# Fitting a minibinder to an acidic site on a KTSC domain

This site on a KTSC domain-containing protein from the Terrabacteria group poses a mixed chemical problem. Acidic side chains, which are costly to strip of water, lie beside a loop offering a methionine, a tyrosine and exposed backbone. A binder has to accommodate charged and greasy groups within a small area.

Target sequence: MILNIKEDRTMQMIDVDSSMLSSVGYDSATQTLRTVFNSGKTYDYFKVSQEVYDELIASESKGRYMRDEIIDMYSYQQVKRKSKY

Starting minibinder, 93 residues: MNLGLSEEEVRALPEDFRRFYLKFVRMVERLIERMREKGGVTRAEFLAAFEKMIRRMRIGRANLLPDTPESRELFERGRERAFEILRRAFLAQ

A model of the two together, with the target as the first chain:
Amino acid sequence: MILNIKEDRTMQMIDVDSSMLSSVGYDSATQTLRTVFNSGKTYDYFKVSQEVYDELIASESKGRYMRDEIIDMYSYQQVKRKSKY
Amino acid sequence: MNLGLSEEEVRALPEDFRRFYLKFVRMVERLIERMREKGGVTRAEFLAAFEKMIRRMRIGRANLLPDTPESRELFERGRERAFEILRRAFLAQ
């Protein structure tokens, strides 16, 4: 069966009220956390467990959680809107 | 503060190891700040907070550093030193 390989990494994003983040999303199949910062930049963080994502969502300060628990703790890649072409 | 390495030893670390070590230092510093803001903690609260921080740093090592004796040793030395610092600060005998 050819389950078409989707190159589109569409992820359900949730808007958040945060001094650092505009929205966040999580793909449990790939364990990827996507964050859109208020600066407009988007980063994917890899090997992020569901537990960590749930804690981020439940945190009182998502900016503090990011600084303490995510930044410099997970490998990451900036997501560019640039075409693959 | 240090977690078992001198400034010279830190400068000699590979960049990924140095980033990890400095993050570890910052995590300990932030934990100290939070406990002081609470005006003190019980032994159970201290142990729970410390173990949570260490679990996160163990994940960070696995994510960011190669799985080598050197990276494991850096983590274990940091864990031992962090516990000593925090115990002295918050579990007065």

All structures and outcomes here are computed predictions, and no binding has been measured. Each round mutates the working design, the best binder so far. Residues belong to the binder unless marked as the target's.

## Proline in place of Arg19, serine in place of Asn63, tyrosine in place of Leu64

Arg19, in helix 2, grazes target Asp72. In helix 3, Asn63 hydrogen-bonds to the backbone of target Met73, and Leu64 rests against target Met73 and Tyr74. What happens when all three change?

Predicted binding is far weaker, and no reliable pose emerges. Proline may disturb the helix, but the three effects cannot be separated.

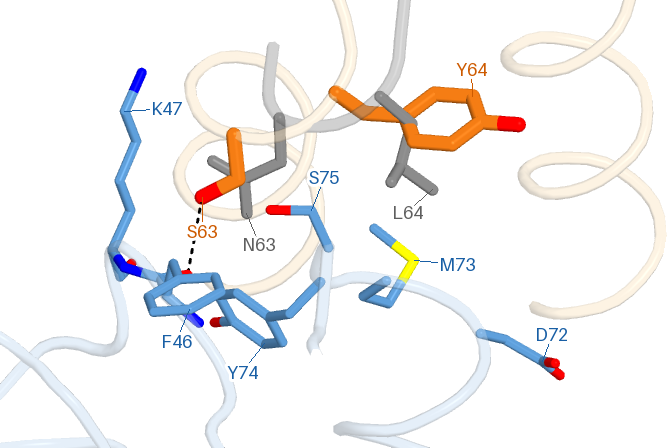
Serine in place of Asn63 and tyrosine in place of Leu64, with old side chains gray, new ones orange and target residues, including Met73 and Tyr74, blue. The close-ups each come from a single predicted structure, whose polar contacts are dashed; the discussion ignores those that don't recur across predictions.

## Histidine in place of Arg19, arginine in place of Lys52, phenylalanine in place of Arg56

Arg19 lightly touches target Asp72. In helix 3, Lys52 brushes target Glu55, while Arg56 forms salt bridges with target Glu55 and Glu69. How does this more aromatic set fare?

It is predicted to destabilize the complex severely, leaving the binder's placement uncertain. Losing positive charge opposite an acidic surface is a plausible cause.

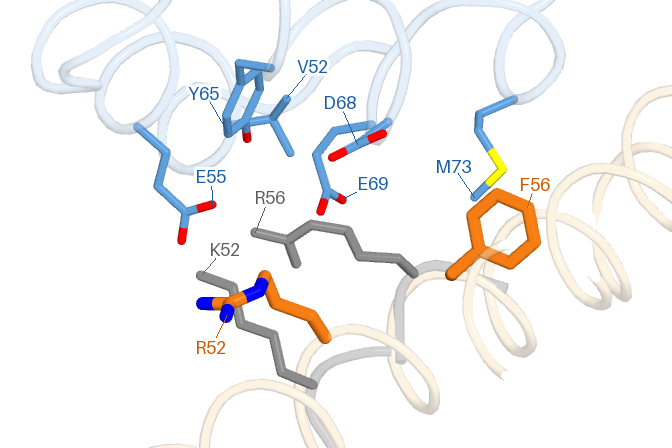
Phenylalanine in place of Arg56 and arginine in place of Lys52, overlaid on the earlier pose near target Glu55 and Glu69.

## Tyrosine in place of Lys23

From helix 2, Lys23 hydrogen-bonds to the backbone of target Arg67, Asp68 and Ile71. What does an aromatic ring do here?

The variant is expected to be a much weaker binder, with no dependable pose. Lysine's ammonium group can serve several carbonyls at once, which a tyrosine hydroxyl probably cannot match.

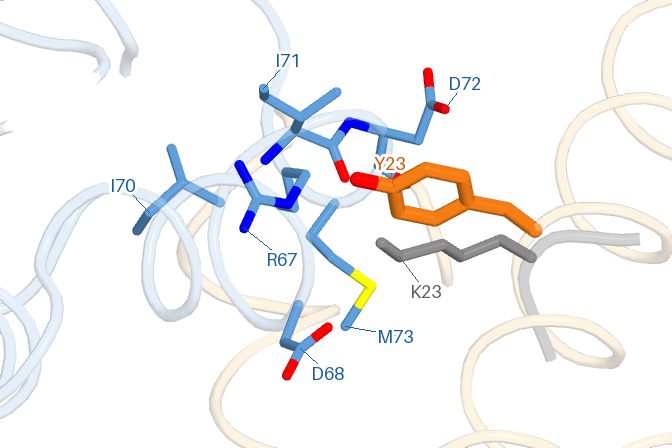
Tyrosine in place of Lys23, overlaid on the earlier pose near target Arg67, Asp68 and Ile71.

## Arginine in place of Gly60

Gly60, in helix 3, only just reaches target Met73. Does a long, positive side chain suit this spot?

The mutation is predicted to impair binding greatly. No trustworthy pose results, perhaps because arginine is too large for the space beside the methionine.

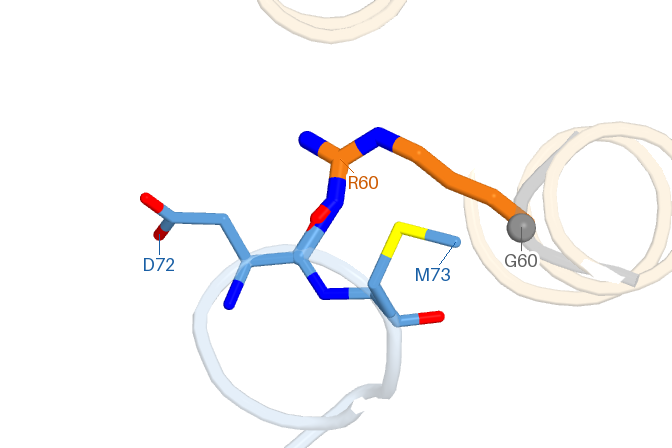
Arginine in place of Gly60, with target Asp72 and Met73.

## Tyrosine in place of Asn63

Asn63 bonds to the backbone of target Met73 and lies against target Tyr74. What comes of offering that ring an aromatic neighbor?

Predicted binding is much weaker, and the arrangement of the chains is unclear. Tyrosine may sacrifice the backbone bond or crowd the loop.

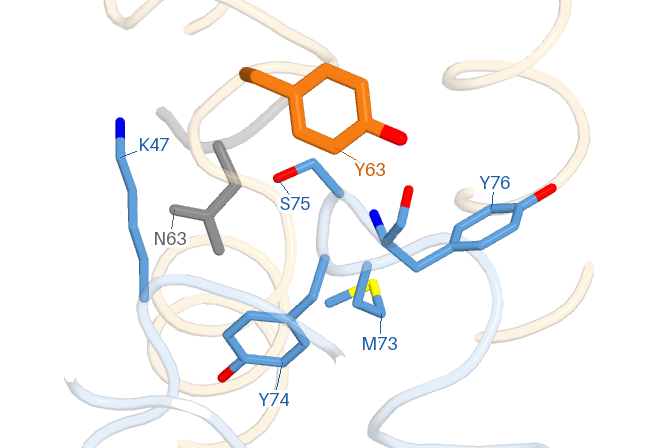
Tyrosine in place of Asn63, overlaid on the earlier pose near target Met73 and Tyr74.

## Alanine in place of Gly60

Gly60 offers target Met73 only a glancing contact. What difference does a methyl group make?

It is predicted to stabilize the complex, and this variant becomes the working design. Ala60 packs against target Met73, probably filling a small gap while steadying the helix. The pose shifts: Arg19 gains a salt bridge to target Asp72, which Phe20 now touches too, while Arg30 loses its bridge to target Asp68.

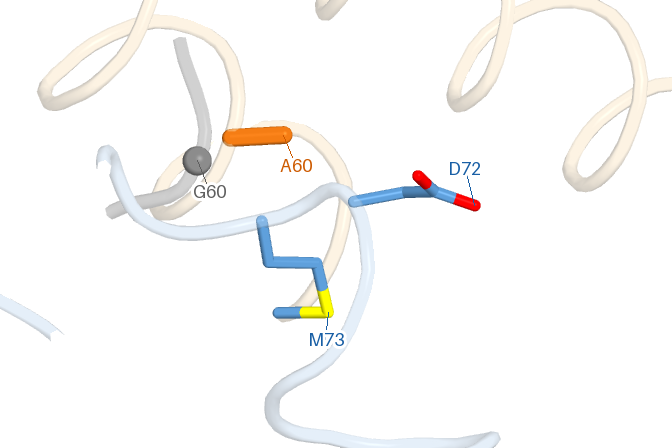
Alanine in place of Gly60, with target Asp72 and Met73.

## Glutamate in place of Ile59

Ile59, in helix 3, now sits against target Met73 and Tyr74. How does a carboxylate do there?

This is expected to be a far weaker binder. Glu59 hardly reaches either residue, and Lys23 loses a salt bridge to target Asp72. A negative charge likely suits neither the greasy patch nor its acidic surroundings.

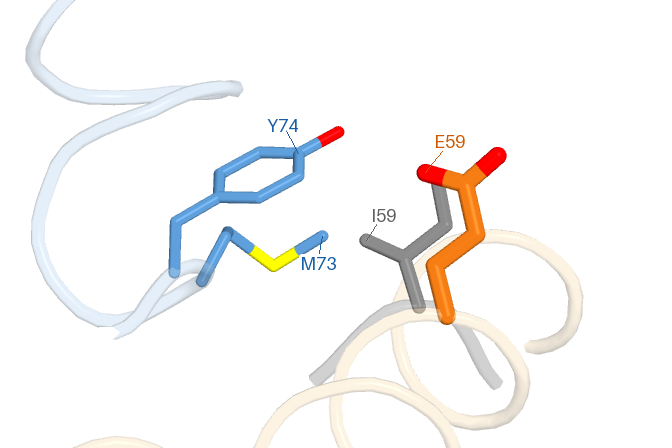
Glutamate in place of Ile59, with target Met73 and Tyr74.

## Tyrosine in place of Lys23, lysine in place of Arg56, tyrosine in place of Ala60

Lys23 bonds to the backbone of target Arg67 and Ile71, Arg56 pairs with target Glu69, and Ala60 meets target Met73. What follows from replacing them together?

Predicted binding is far weaker, with no credible pose. Tyr23 did similar damage alone in the starting design, so it may be enough to explain this.

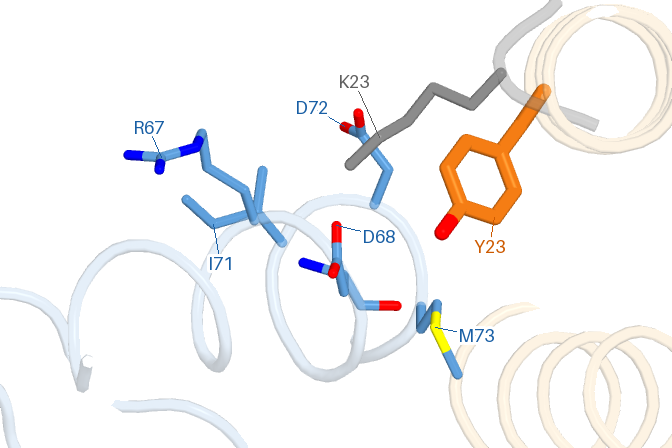
Tyrosine in place of Lys23, overlaid on the earlier pose near target Arg67, Ile71 and Asp72.

## Glutamate in place of Met1, lysine in place of Arg19, isoleucine in place of Val41

Met1 and Val41 lie in loops with no lasting target contact, while Arg19 forms a salt bridge with target Asp72. How does the complex respond?

The mutations are predicted to impair binding. None of the new residues holds a steady contact, the pose moves, and Phe20 leaves target Asp72 and Met73. Lysine may lack arginine's reach, though its effect is not isolated.

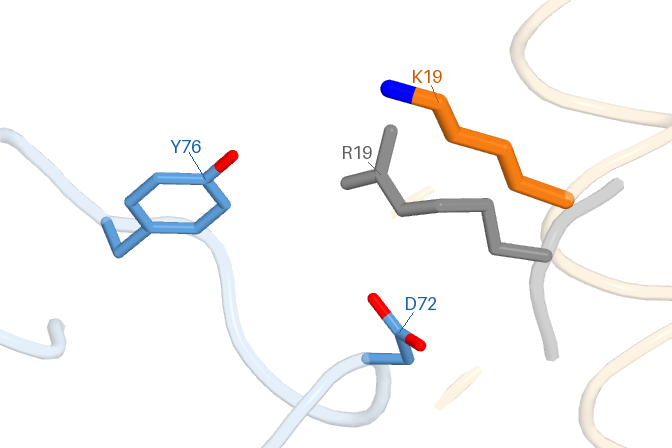
Lysine in place of Arg19, with target Asp72 and Tyr76.

## Glutamate in place of Arg19

Arg19 both leans on target Asp72 and pairs with its charge. What does reversing the sign do?

The reversal is predicted to destabilize the complex greatly, and no clear pose remains. Repulsion between the two carboxylates is the likely reason.

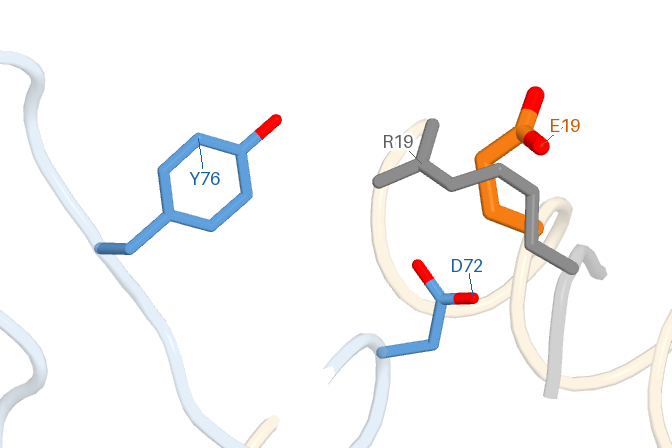
Glutamate in place of Arg19, with target Asp72 and Tyr76.

## Tyrosine in place of Phe83

Phe83, in helix 4, has no persistent contact with the target. Does an added hydroxyl matter?

Predicted binding is essentially unchanged, and the working design keeps phenylalanine. Tyr83 also stays off the interface, which presumably explains the indifference.

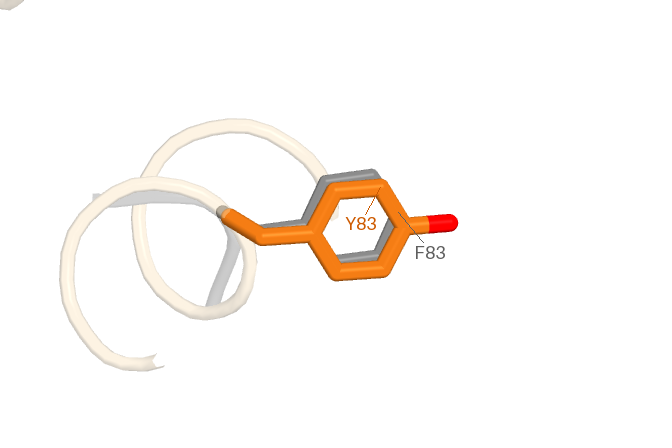
Tyrosine in place of Phe83, with no target residue near enough to draw.

## Isoleucine in place of Phe20

Phe20, in helix 2, rests on target Asp72 and Met73. How does a smaller, branched hydrophobe compare?

The variant is expected to be a much weaker binder. Ile20 merely skims target Asp72, and neighboring Arg19 loses its salt bridge there. The ring may help seat this stretch of helix.

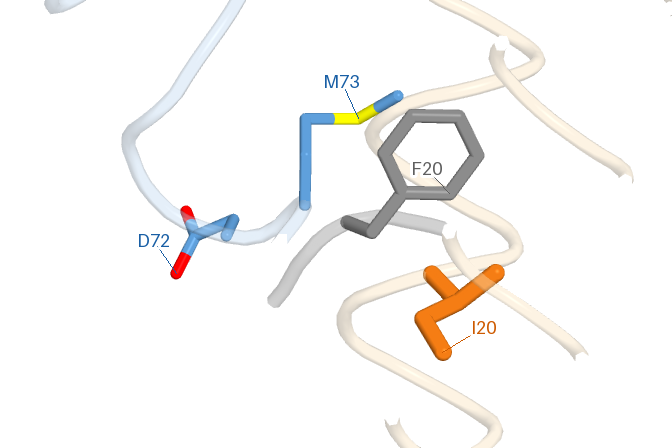
Isoleucine in place of Phe20, with target Asp72 and Met73.

## Arginine in place of Phe20

The same ring covers target Asp72 and Met73 without donating hydrogen bonds. What if a charged donor takes over?

Predicted binding is weaker, though less drastically than with isoleucine. Arg20 touches target Met73 and bonds to the backbone of target Arg67, Asp68 and Ile71, while Lys23 lets go of target Ile71 and Asp72. The two cations seem to compete for one site.

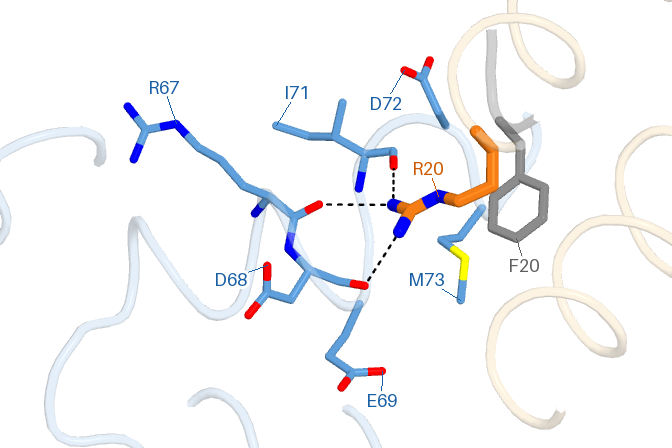
Arginine in place of Phe20, with target Arg67, Asp68, Ile71 and Met73.

## Glutamate in place of Ile59, phenylalanine in place of Ala60, glutamate in place of Pro69

Ile59 and Ala60 both contact target Met73, whereas Pro69, in helix 4, has no regular target partner. What do two acids and a ring bring?

They are predicted to impair binding severely, and the binder cannot be placed with confidence. Glu59 is already unfavorable alone, and Phe60 may add crowding.

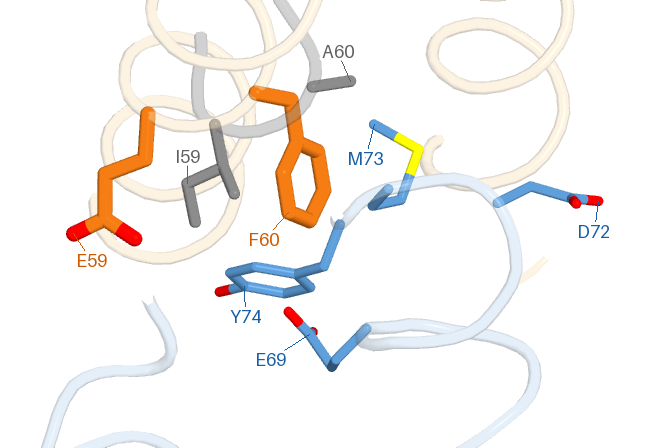
Phenylalanine in place of Ala60 and glutamate in place of Ile59, with target Met73 and Tyr74.

## Leucine in place of Phe17, lysine in place of Met27, glutamate in place of Arg88

Phe17 and Met27 in helix 2, like Arg88 in helix 4, make no steady target contact. Does changing them register?

Together they are predicted to improve binding, and all three enter the working design. Lys27 forms a salt bridge with target Glu69, while Leu17 and Glu88 stay off the interface. In the shifted pose, Lys23 regains its bond to the backbone of target Asp68, and Phe20 loses its packing. The new bridge is a plausible cause, but no variant tests it alone.

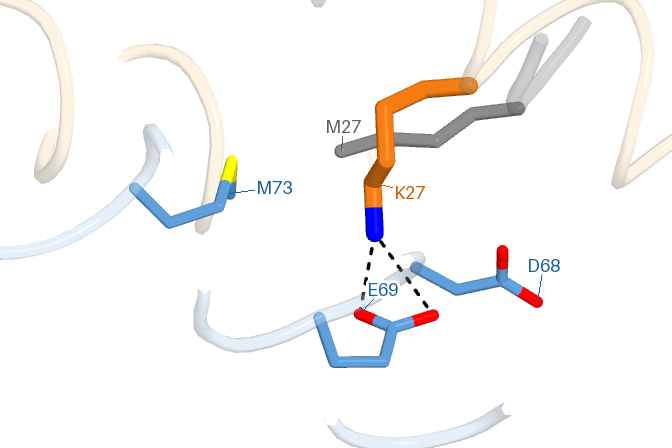
Lysine in place of Met27 near target Asp68, Glu69 and Met73, with the old binder overlaid on the new pose.

## Tryptophan in place of Leu64

Leu64 lies along target Met73, Tyr74 and Ser75. What does a broader side chain do on this loop?

Predicted binding is far weaker. Yet Trp64 bonds to the backbone of target Asp72 and spreads to target Tyr76. Lys23 loses its bond to target Asp68, but the contacts do not readily explain so large a drop.

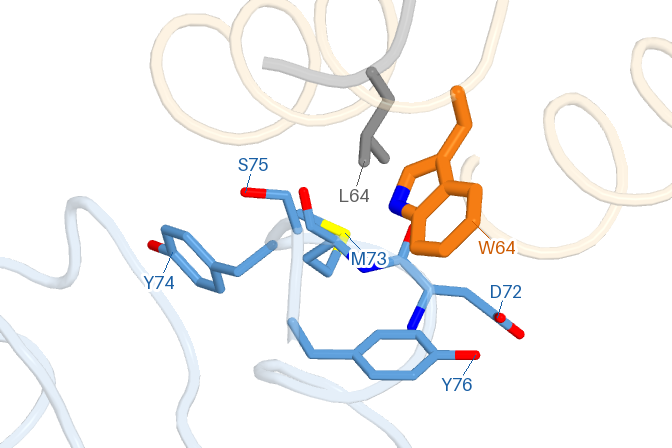
Tryptophan in place of Leu64, with the target's Asp72 through Tyr76.

## What this target wants from a binder

The best design carries alanine in place of Gly60, leucine in place of Phe17, lysine in place of Met27 and glutamate in place of Arg88. It is expected to be a far stronger binder than the start.

Final sequence: MNLGLSEEEVRALPEDLRRFYLKFVRKVERLIERMREKGGVTRAEFLAAFEKMIRRMRIARANLLPDTPESRELFERGRERAFEILREAFLAQ

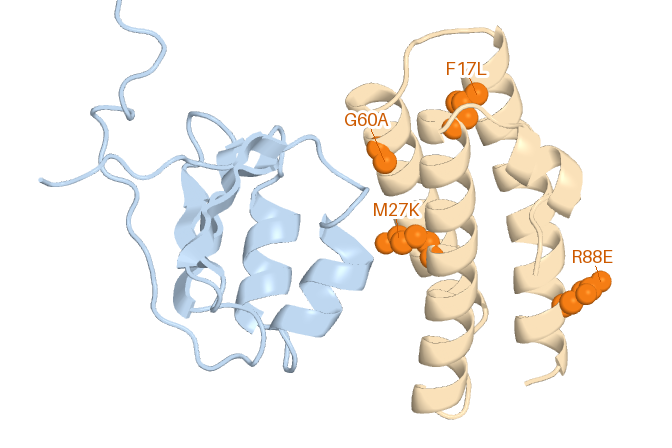
The whole final complex, with the target pale blue, the binder pale orange and side chains that differ from the start as orange spheres.

The predictions favor long, positive side chains facing the target's acids. On helix 2, Arg19 pairs with target Asp72, Lys27 with target Glu69 and Arg30 with target Asp68, while Lys23 holds the backbone of target Arg67, Asp68 and Ile71. On helix 3, Lys52, Arg55 and Arg56 between them cover target Glu51, Glu55 and Glu69.

Around target Met73, they favor nonpolar packing from Met57, a small Ala60 and a medium-sized Leu64. Phe20 and Ile59 also look worth keeping: neither is a main contact in the final pose, but replacing either earlier weakens predicted binding.

They disfavor acids at binder positions 19 and 59, tyrosine at 23 or 63, arginine at 20 or 60, and tryptophan at 64. A side chain that gains contacts can still weaken predicted binding, so judge each mutation by the whole interface.